User: The target is tropinone reductase I from Pentapetalae.

Target sequence: MTALVTGGTRGIGHAVVEELAELGATVYTCSRNEEALNKCLQEWSVKGFKVNGCVCDVSSRPQRVKLIQNVSSAFHGKLNILVSSITPM

Starting nanobody, numbered sequentially along the chain: EVQLVESGGGLVQPGGSLRLSCVGSGRLSNNYDAGWYRQAPGQEPEFLARIRFDGNTNYADSVKGRFTISRDLAKSTVYLQMDYLKPEDTAVYYCNALDWFGSSFAWGQGTQVTVSS

A model of the two together, with the target as the first chain:
């Protein structure tokens, strides 16, 4: 099971990442905040969760395009679940 | 199933250099993220460096400019070049990998690095 969770470093997104990872999903996530992302990825790695990701501001169309390209490459186009907690503006 | 084995640790004087290797065996694809961590006795693990499947790298501030992560995909090997070593770098060093294609995650068993006169 593969998932993309945008905004995974706090709030509902963080909870969704952890729930999916605990169920055995492989999760790609992102955050605008590099420090928060690195902290979360460290904590998740210690727990043995299959989670990684990149810095991305999903309100930016060029960054969203790059994010989708990276996710497609990581999962070889086999994304099962998409969770978006952020409305673009 | 992926297994990772670290090597290259040892005793080195302050200011010296070491290169660690992390060799993947089993079914590690060419589509994985890898990282290096370290842990001193009684301490929480510390993130050092990460290389993503697309080649992008990230470093902890504590090691930027001194440590370099790299890899050879053909050999399923990840490296950590450590320069200007300090006594504070003394720890057991671990690699890990998340294989996106195989959907597998593994840690190595660790290699000891000791920086002392």
């Amino acid at each position: 099971m593969t998932a993309l969770v945008t905004g995974g470093t706090r709030g509902i997104g963080h909870a969704v990442v952890e729930e999916l990872a605990e169920l055995g999903a492989t999760v790609y996530t992102c955050s605008r905040n590099e420090e928060a992302l690195n902290k979360c990825l460290q904590e998740w790695s210690v727990k043995g969760f299959k989670v990684n990701g990149c810095v991305c501001d999903v309100s930016s169309r060029p960054q969203r395009v790059k994010l989708i390209q990276n996710v497609s490459s990581a999962f070889h186009g086999k994304l099962n679940i998409l969770v978006s907690s952020i409305t673009p503006m | 199933e992926v297994q990772l084995v670290e090597s290259g640790g040892g005793l080195v004087q302050p200011g010296g250099s070491l290169r660690l290797s992390c060799v993947g065996s089993g079914r590690l694809s060419n589509n994985y993220d890898a990282g290096w961590y370290r842990q001193a006795p009684g301490q929480e693990p510390e993130f050092l460096a990460r290389i993503r499947f697309d080649g992008n790298t990230n470093y902890a501030d504590s090691v930027k400019g001194r440590f370099t992560i790299s890899r050879d995909l053909a050999k399923s090997t990840v490296y950590l070049q450590m320069d200007y070593l300090k006594p504070e770098d003394t720890a057991v060093y671990y690699c890990n990998a998340l294989d996106w294609f195989g959907s597998s995650f593994a840690w190595g068993q660790g290699t000891q690095v000791t920086v002392s006169s």

Advisor: All structures and binding effects discussed here are computed predictions that experiments would have to confirm.

User: What does S103T/S104G do to the nanobody?

Advisor: Computed binding goes down sharply, with no reliable pose. In CDR3, S103 hydrogen-bonds to target T26 and, through its backbone, to target K50, which S104 only grazes. Branching at 103 or extra flexibility at 104 could unsettle the loop. The starting design remains the current lead.

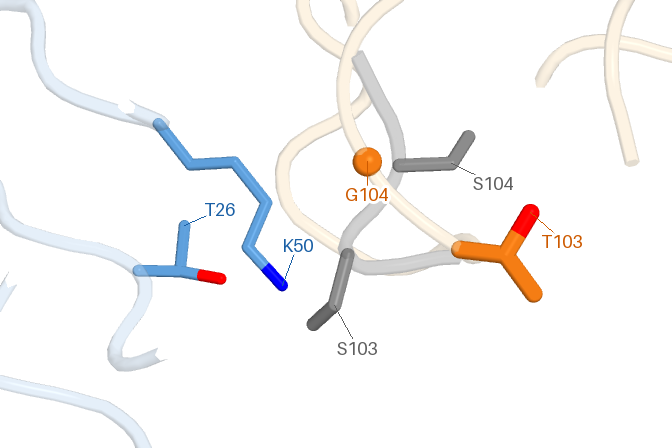
S103T/S104G near target T26 and K50, with old side chains gray, new ones orange and target residues blue. Each close-up shows one of several predicted models, with close polar atoms joined by dashes; the text follows the consensus of the predictions, so the two can differ.

User: How does Y59F/F101I fare?

Advisor: It ranks better and becomes the current lead. In CDR3, F101 rests against target H76, whereas I101 also reaches F75, a suitable partner for a branched hydrocarbon. CDR2 position 59 makes no lasting contact with either ring. The added packing may help, but the two changes are not separated.

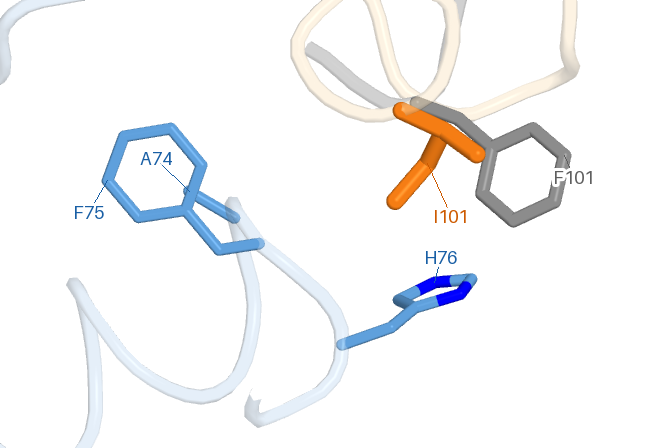
F101I with target A74, F75 and H76.

User: What about F53M in CDR2?

Advisor: This mutant comes out behind in the prediction. Methionine covers target S73 and A74 as phenylalanine does. Binder N31 gains a hydrogen bond to H76, but I101 loses target F75 and S103 loses its bond to T26. The rigid ring may help seat the other loops, and it stays.

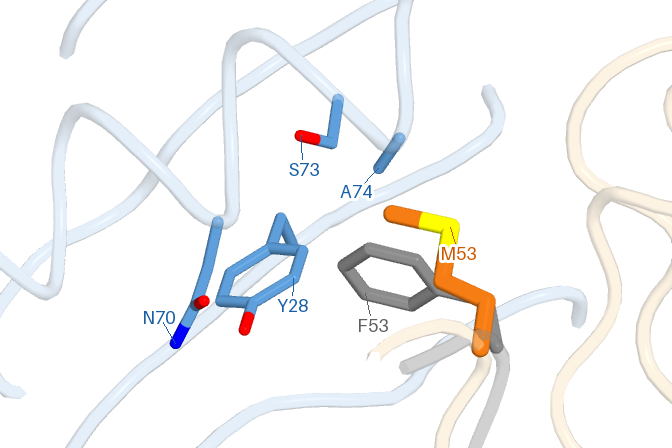
F53M with target Y28, N70, S73 and A74.

User: And F53I/F105H?

Advisor: The modelled interface deteriorates, so neither change is kept. I53 still touches target S73 and A74. In CDR3, H105 keeps target S45 and G48 and hydrogen-bonds to the backbone of G48 and F49, but gives up the packing of F105 against K50. The new bonds apparently do not offset what the pair costs.

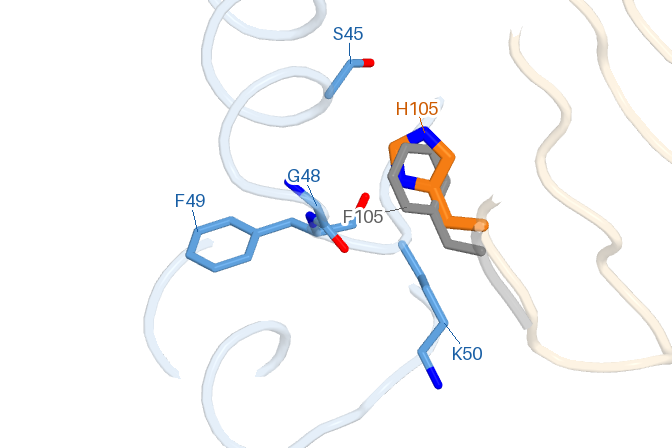
F105H with target S45, G48, F49 and K50.

User: What happens with R52F/I101F?

Advisor: It ranks much worse, and no dependable pose emerges. In the current lead, CDR2 residue R52 lies against target C54, and I101 against F75 and H76. Since the starting design docks with F101, suspicion falls on the bulky, rigid ring at 52, though that change is not tested alone.

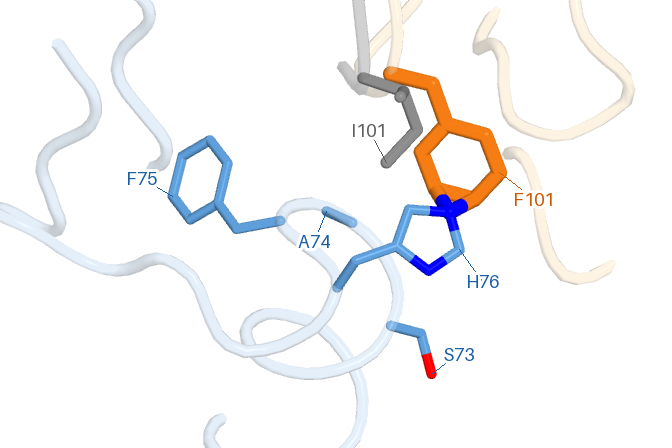
I101F with target S73, A74, F75 and H76.

User: How about R50F/W100F?

Advisor: Computed binding goes down. CDR2 residue R50 packs against target L41, which F50 merely brushes. In CDR3, F100 keeps the tryptophan's partners, target T26, V27, Y28, N52, A74 and F75, and adds K50 and V51. However, the pose shifts. Binder Y37 and R52 gain contacts, while N31 loses its bonds to the backbone of target S73 and A74, and F53 loses S73. R50 and W100 stay.

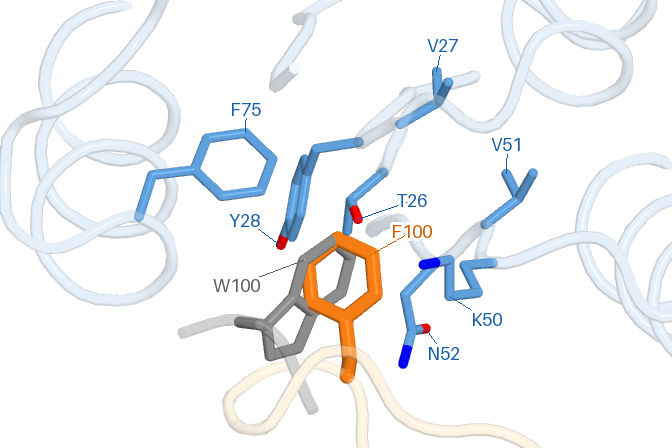
W100F with target T26, V27, Y28, K50, V51, N52 and F75.

User: What does L98H do?

Advisor: The mutant falls far behind in the prediction and has no trustworthy pose. CDR3 residue L98 sits against K50 and V51 at the start of a target strand. A flat, polar ring probably fits there less well than leucine.

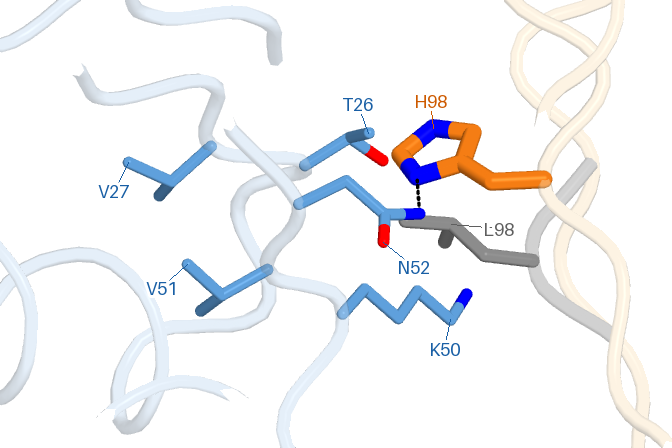
L98H with target T26, V27, K50, V51 and N52.

User: And D33N in CDR1?

Advisor: It ranks far worse, with the docking left uncertain. D33 touches target N52 and hydrogen-bonds to it. Asparagine is similar in size, but removes the charge and replaces an acceptor oxygen with a donor group, which suggests the carboxylate itself matters.

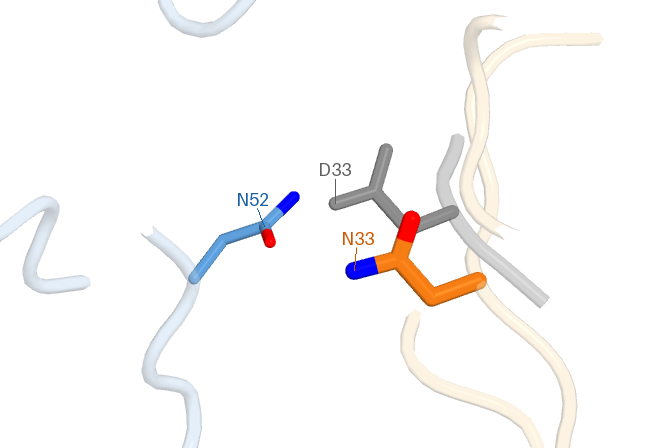
D33N with target N52.

User: What is the effect of S103E?

Advisor: Computed binding goes up, and this mutant becomes the current lead. Like serine, E103 bonds to target K50 through its backbone. Its longer side chain also packs against T2 and T26 and hydrogen-bonds to the backbone of M1, so reach combined with a polar tip likely explains the gain.

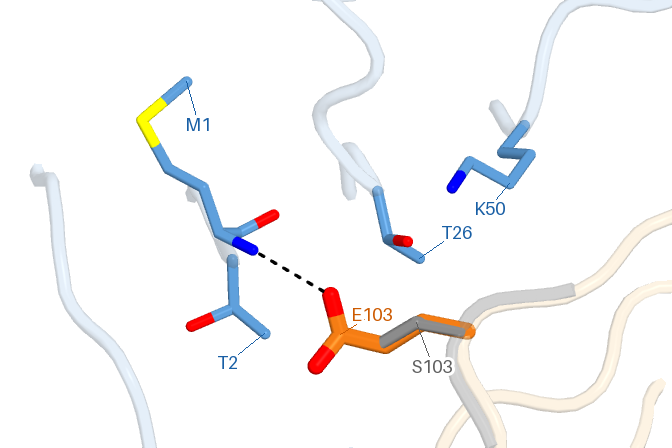
S103E with target M1, T2, T26 and K50.

User: How does L98A compare?

Advisor: The modelled interface deteriorates severely, leaving no reliable pose. L98 now contacts target K50, V51 and N52, and a lone methyl group presumably cannot fill that space.

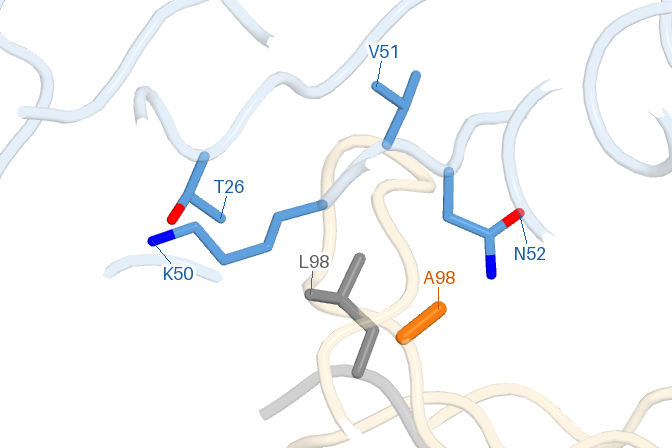
L98A near target T26, K50, V51 and N52.

User: What about R52M/N58Y in CDR2?

Advisor: It comes out ahead in the prediction, and both changes join the current lead. R52 only skims target G53 and C54, whereas flexible, uncharged M52 settles against Y28, N52 and G53. N58 hardly reaches target E34, while Y58 packs against E34, C54 and V55 and bonds to the V55 backbone. Binder R50 also gains a bond to the target's G53 backbone, D54 gains one to N70, and F47 meets N38. Either change, or both, could drive the gain.

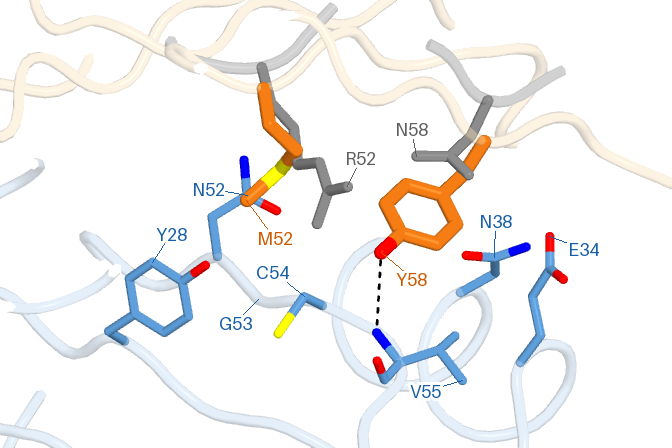
R52M/N58Y with target Y28, E34, N38, N52, G53, C54 and V55.

User: And R50L/S104W?

Advisor: Computed binding drops steeply, and the complex cannot be placed with confidence. R50 now hydrogen-bonds to target N38, N52 and the G53 backbone while lying against L41. Leucine's side chain cannot make those bonds. S104 scarcely touches target K50, but a tryptophan there might crowd the loop.

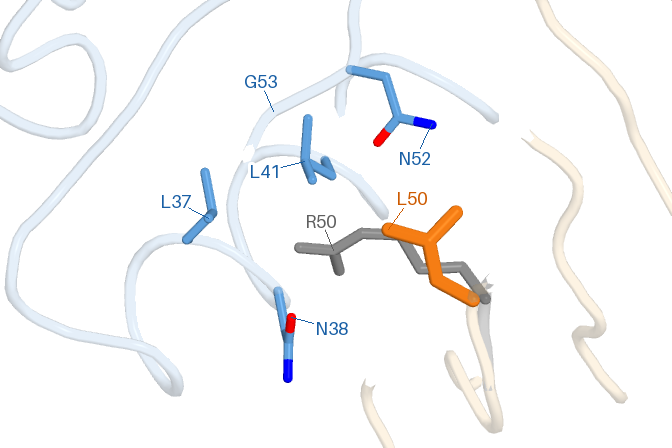
R50L near target L37, N38, L41, N52 and G53.

User: What does R50I/I101V give?

Advisor: A much worse ranking, in a different pose. I50 lands on target V65 and I68, away from arginine's polar partners, and V101 has no stable contact in place of F75 and H76. Losing the arginine's bonds is a plausible cause, though the shorter side chain at 101 may contribute.

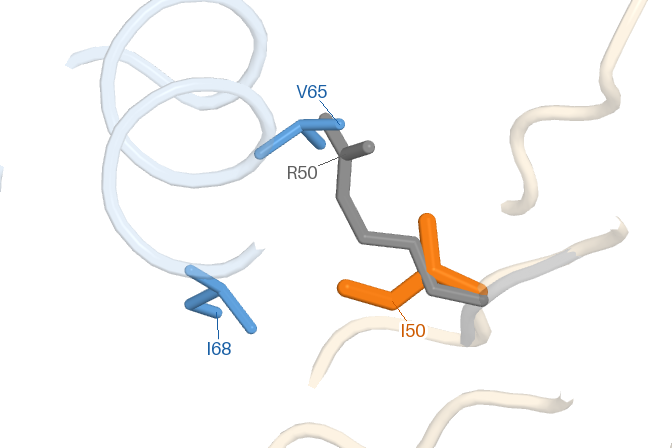
R50I with target V65 and I68.

User: How does N31Q/L98Y fare?

Advisor: It comes out well behind in the prediction, without a credible pose. In CDR1, N31 bonds to the backbone of target S73 and A74, and glutamine may be too long for that geometry. Tyrosine may also be too large for leucine's place against target K50, V51 and N52.

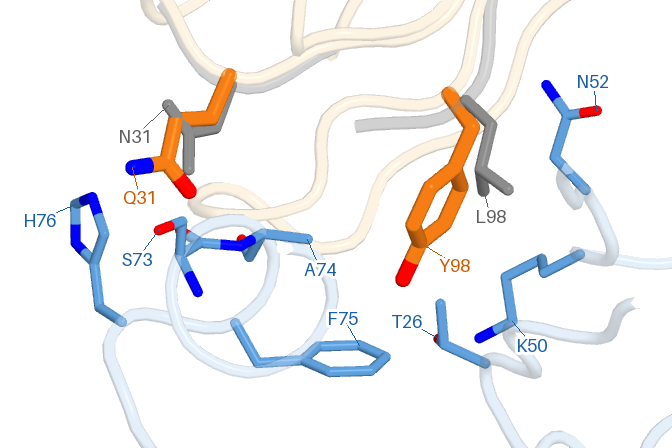
N31Q/L98Y near target T26, K50, N52, S73, A74, F75 and H76.

User: What about F53N/Y58F?

Advisor: The modelled interface deteriorates markedly. F53 covers target N70, S73 and A74, but the smaller N53 keeps only A74. F58 preserves tyrosine's packing yet, lacking the hydroxyl, loses the bond to the target's V55 backbone. CDR3 loosens too, as I101, E103 and F105 lose their packing against target F75, T2 and K50, respectively.

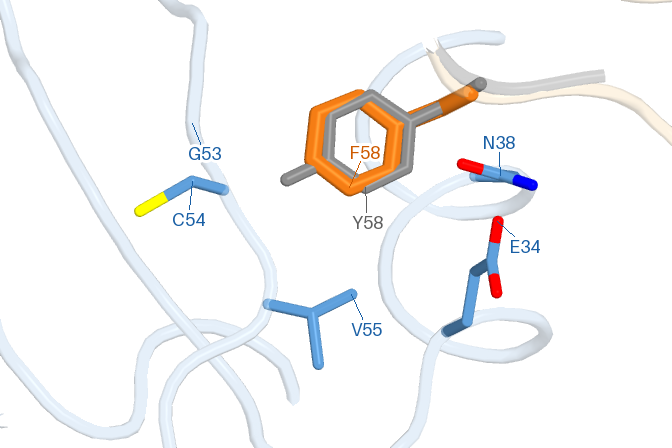
Y58F with target E34, N38, G53, C54 and V55.

User: And E103M?

Advisor: It ranks far worse and yields no dependable pose. Methionine has comparable reach, but cannot replace the carboxylate's hydrogen bonds to target T26 and the M1 backbone. Length alone seems insufficient.

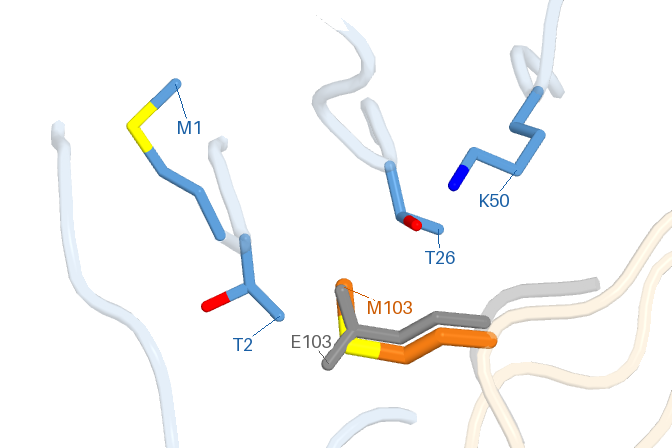
E103M near target M1, T2, T26 and K50.

User: What happens with E103Y?

Advisor: Computed binding goes down heavily. Y103 leaves glutamate's partners, target M1, T2, T26 and K50, and lies against V65, I68 and Q69 instead. Binder N31 loses its bonds to target S73 and A74, and F53 loses S73. The ring is probably too bulky for the original site, so E103 stays.

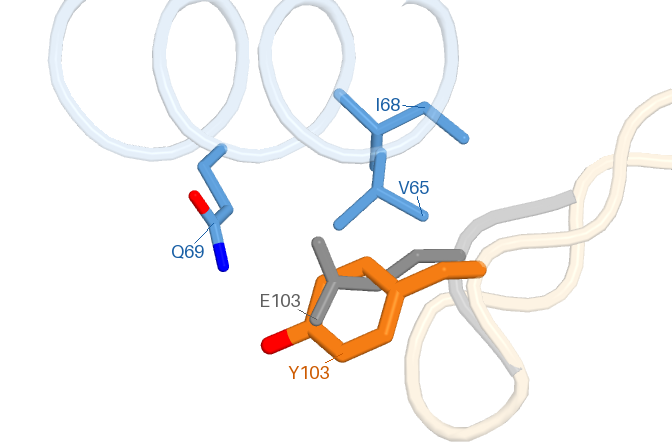
E103Y with target V65, I68 and Q69.

User: Which design is best overall, and what does this target want from a binder?

Advisor: The best carries R52M/N58Y/Y59F/F101I/S103E. It ranks far better than the start, with a confidently predicted interface.

Final sequence: EVQLVESGGGLVQPGGSLRLSCVGSGRLSNNYDAGWYRQAPGQEPEFLARIMFDGNTYFADSVKGRFTISRDLAKSTVYLQMDYLKPEDTAVYYCNALDWIGESFAWGQGTQVTVSS

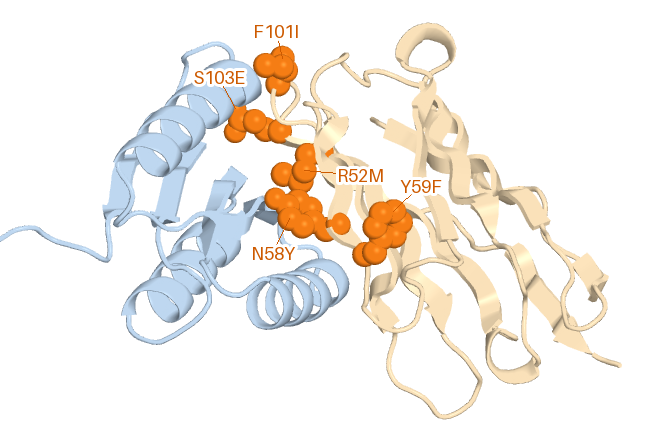
The final complex, with the target pale blue, the binder pale orange and side chains that differ from the start as orange spheres.

The predictions favor a mix of fitted hydrophobic packing and precise hydrogen bonds. In CDR3, they favor leucine at 98 against target K50 to N52, tryptophan at 100 across T26 to Y28, A74 and F75, isoleucine at 101 beside F75 and H76, and phenylalanine at 105 against S45, G48 and K50. Position 103 does best with glutamate reaching the target's N-terminus.

In the other loops, they favor N31 for the target's S73 and A74 backbone, D33 for N52, and R50 for N38, N52 and G53. Binder F53 supplies a ring against the target's N70 to A74 helix, while M52 and Y58, supported only as a pair, cover the strand from N52 to V55. Framework residues Y37, P45, F47 and W107, never varied here, hold the target helix around Q42 and S45.

The models argue against neutralizing D33, shrinking L98 or giving it a ring, and putting methionine or tyrosine at 103. Every mutant replacing R50 or F53 also ranks worse, though most carry a second change.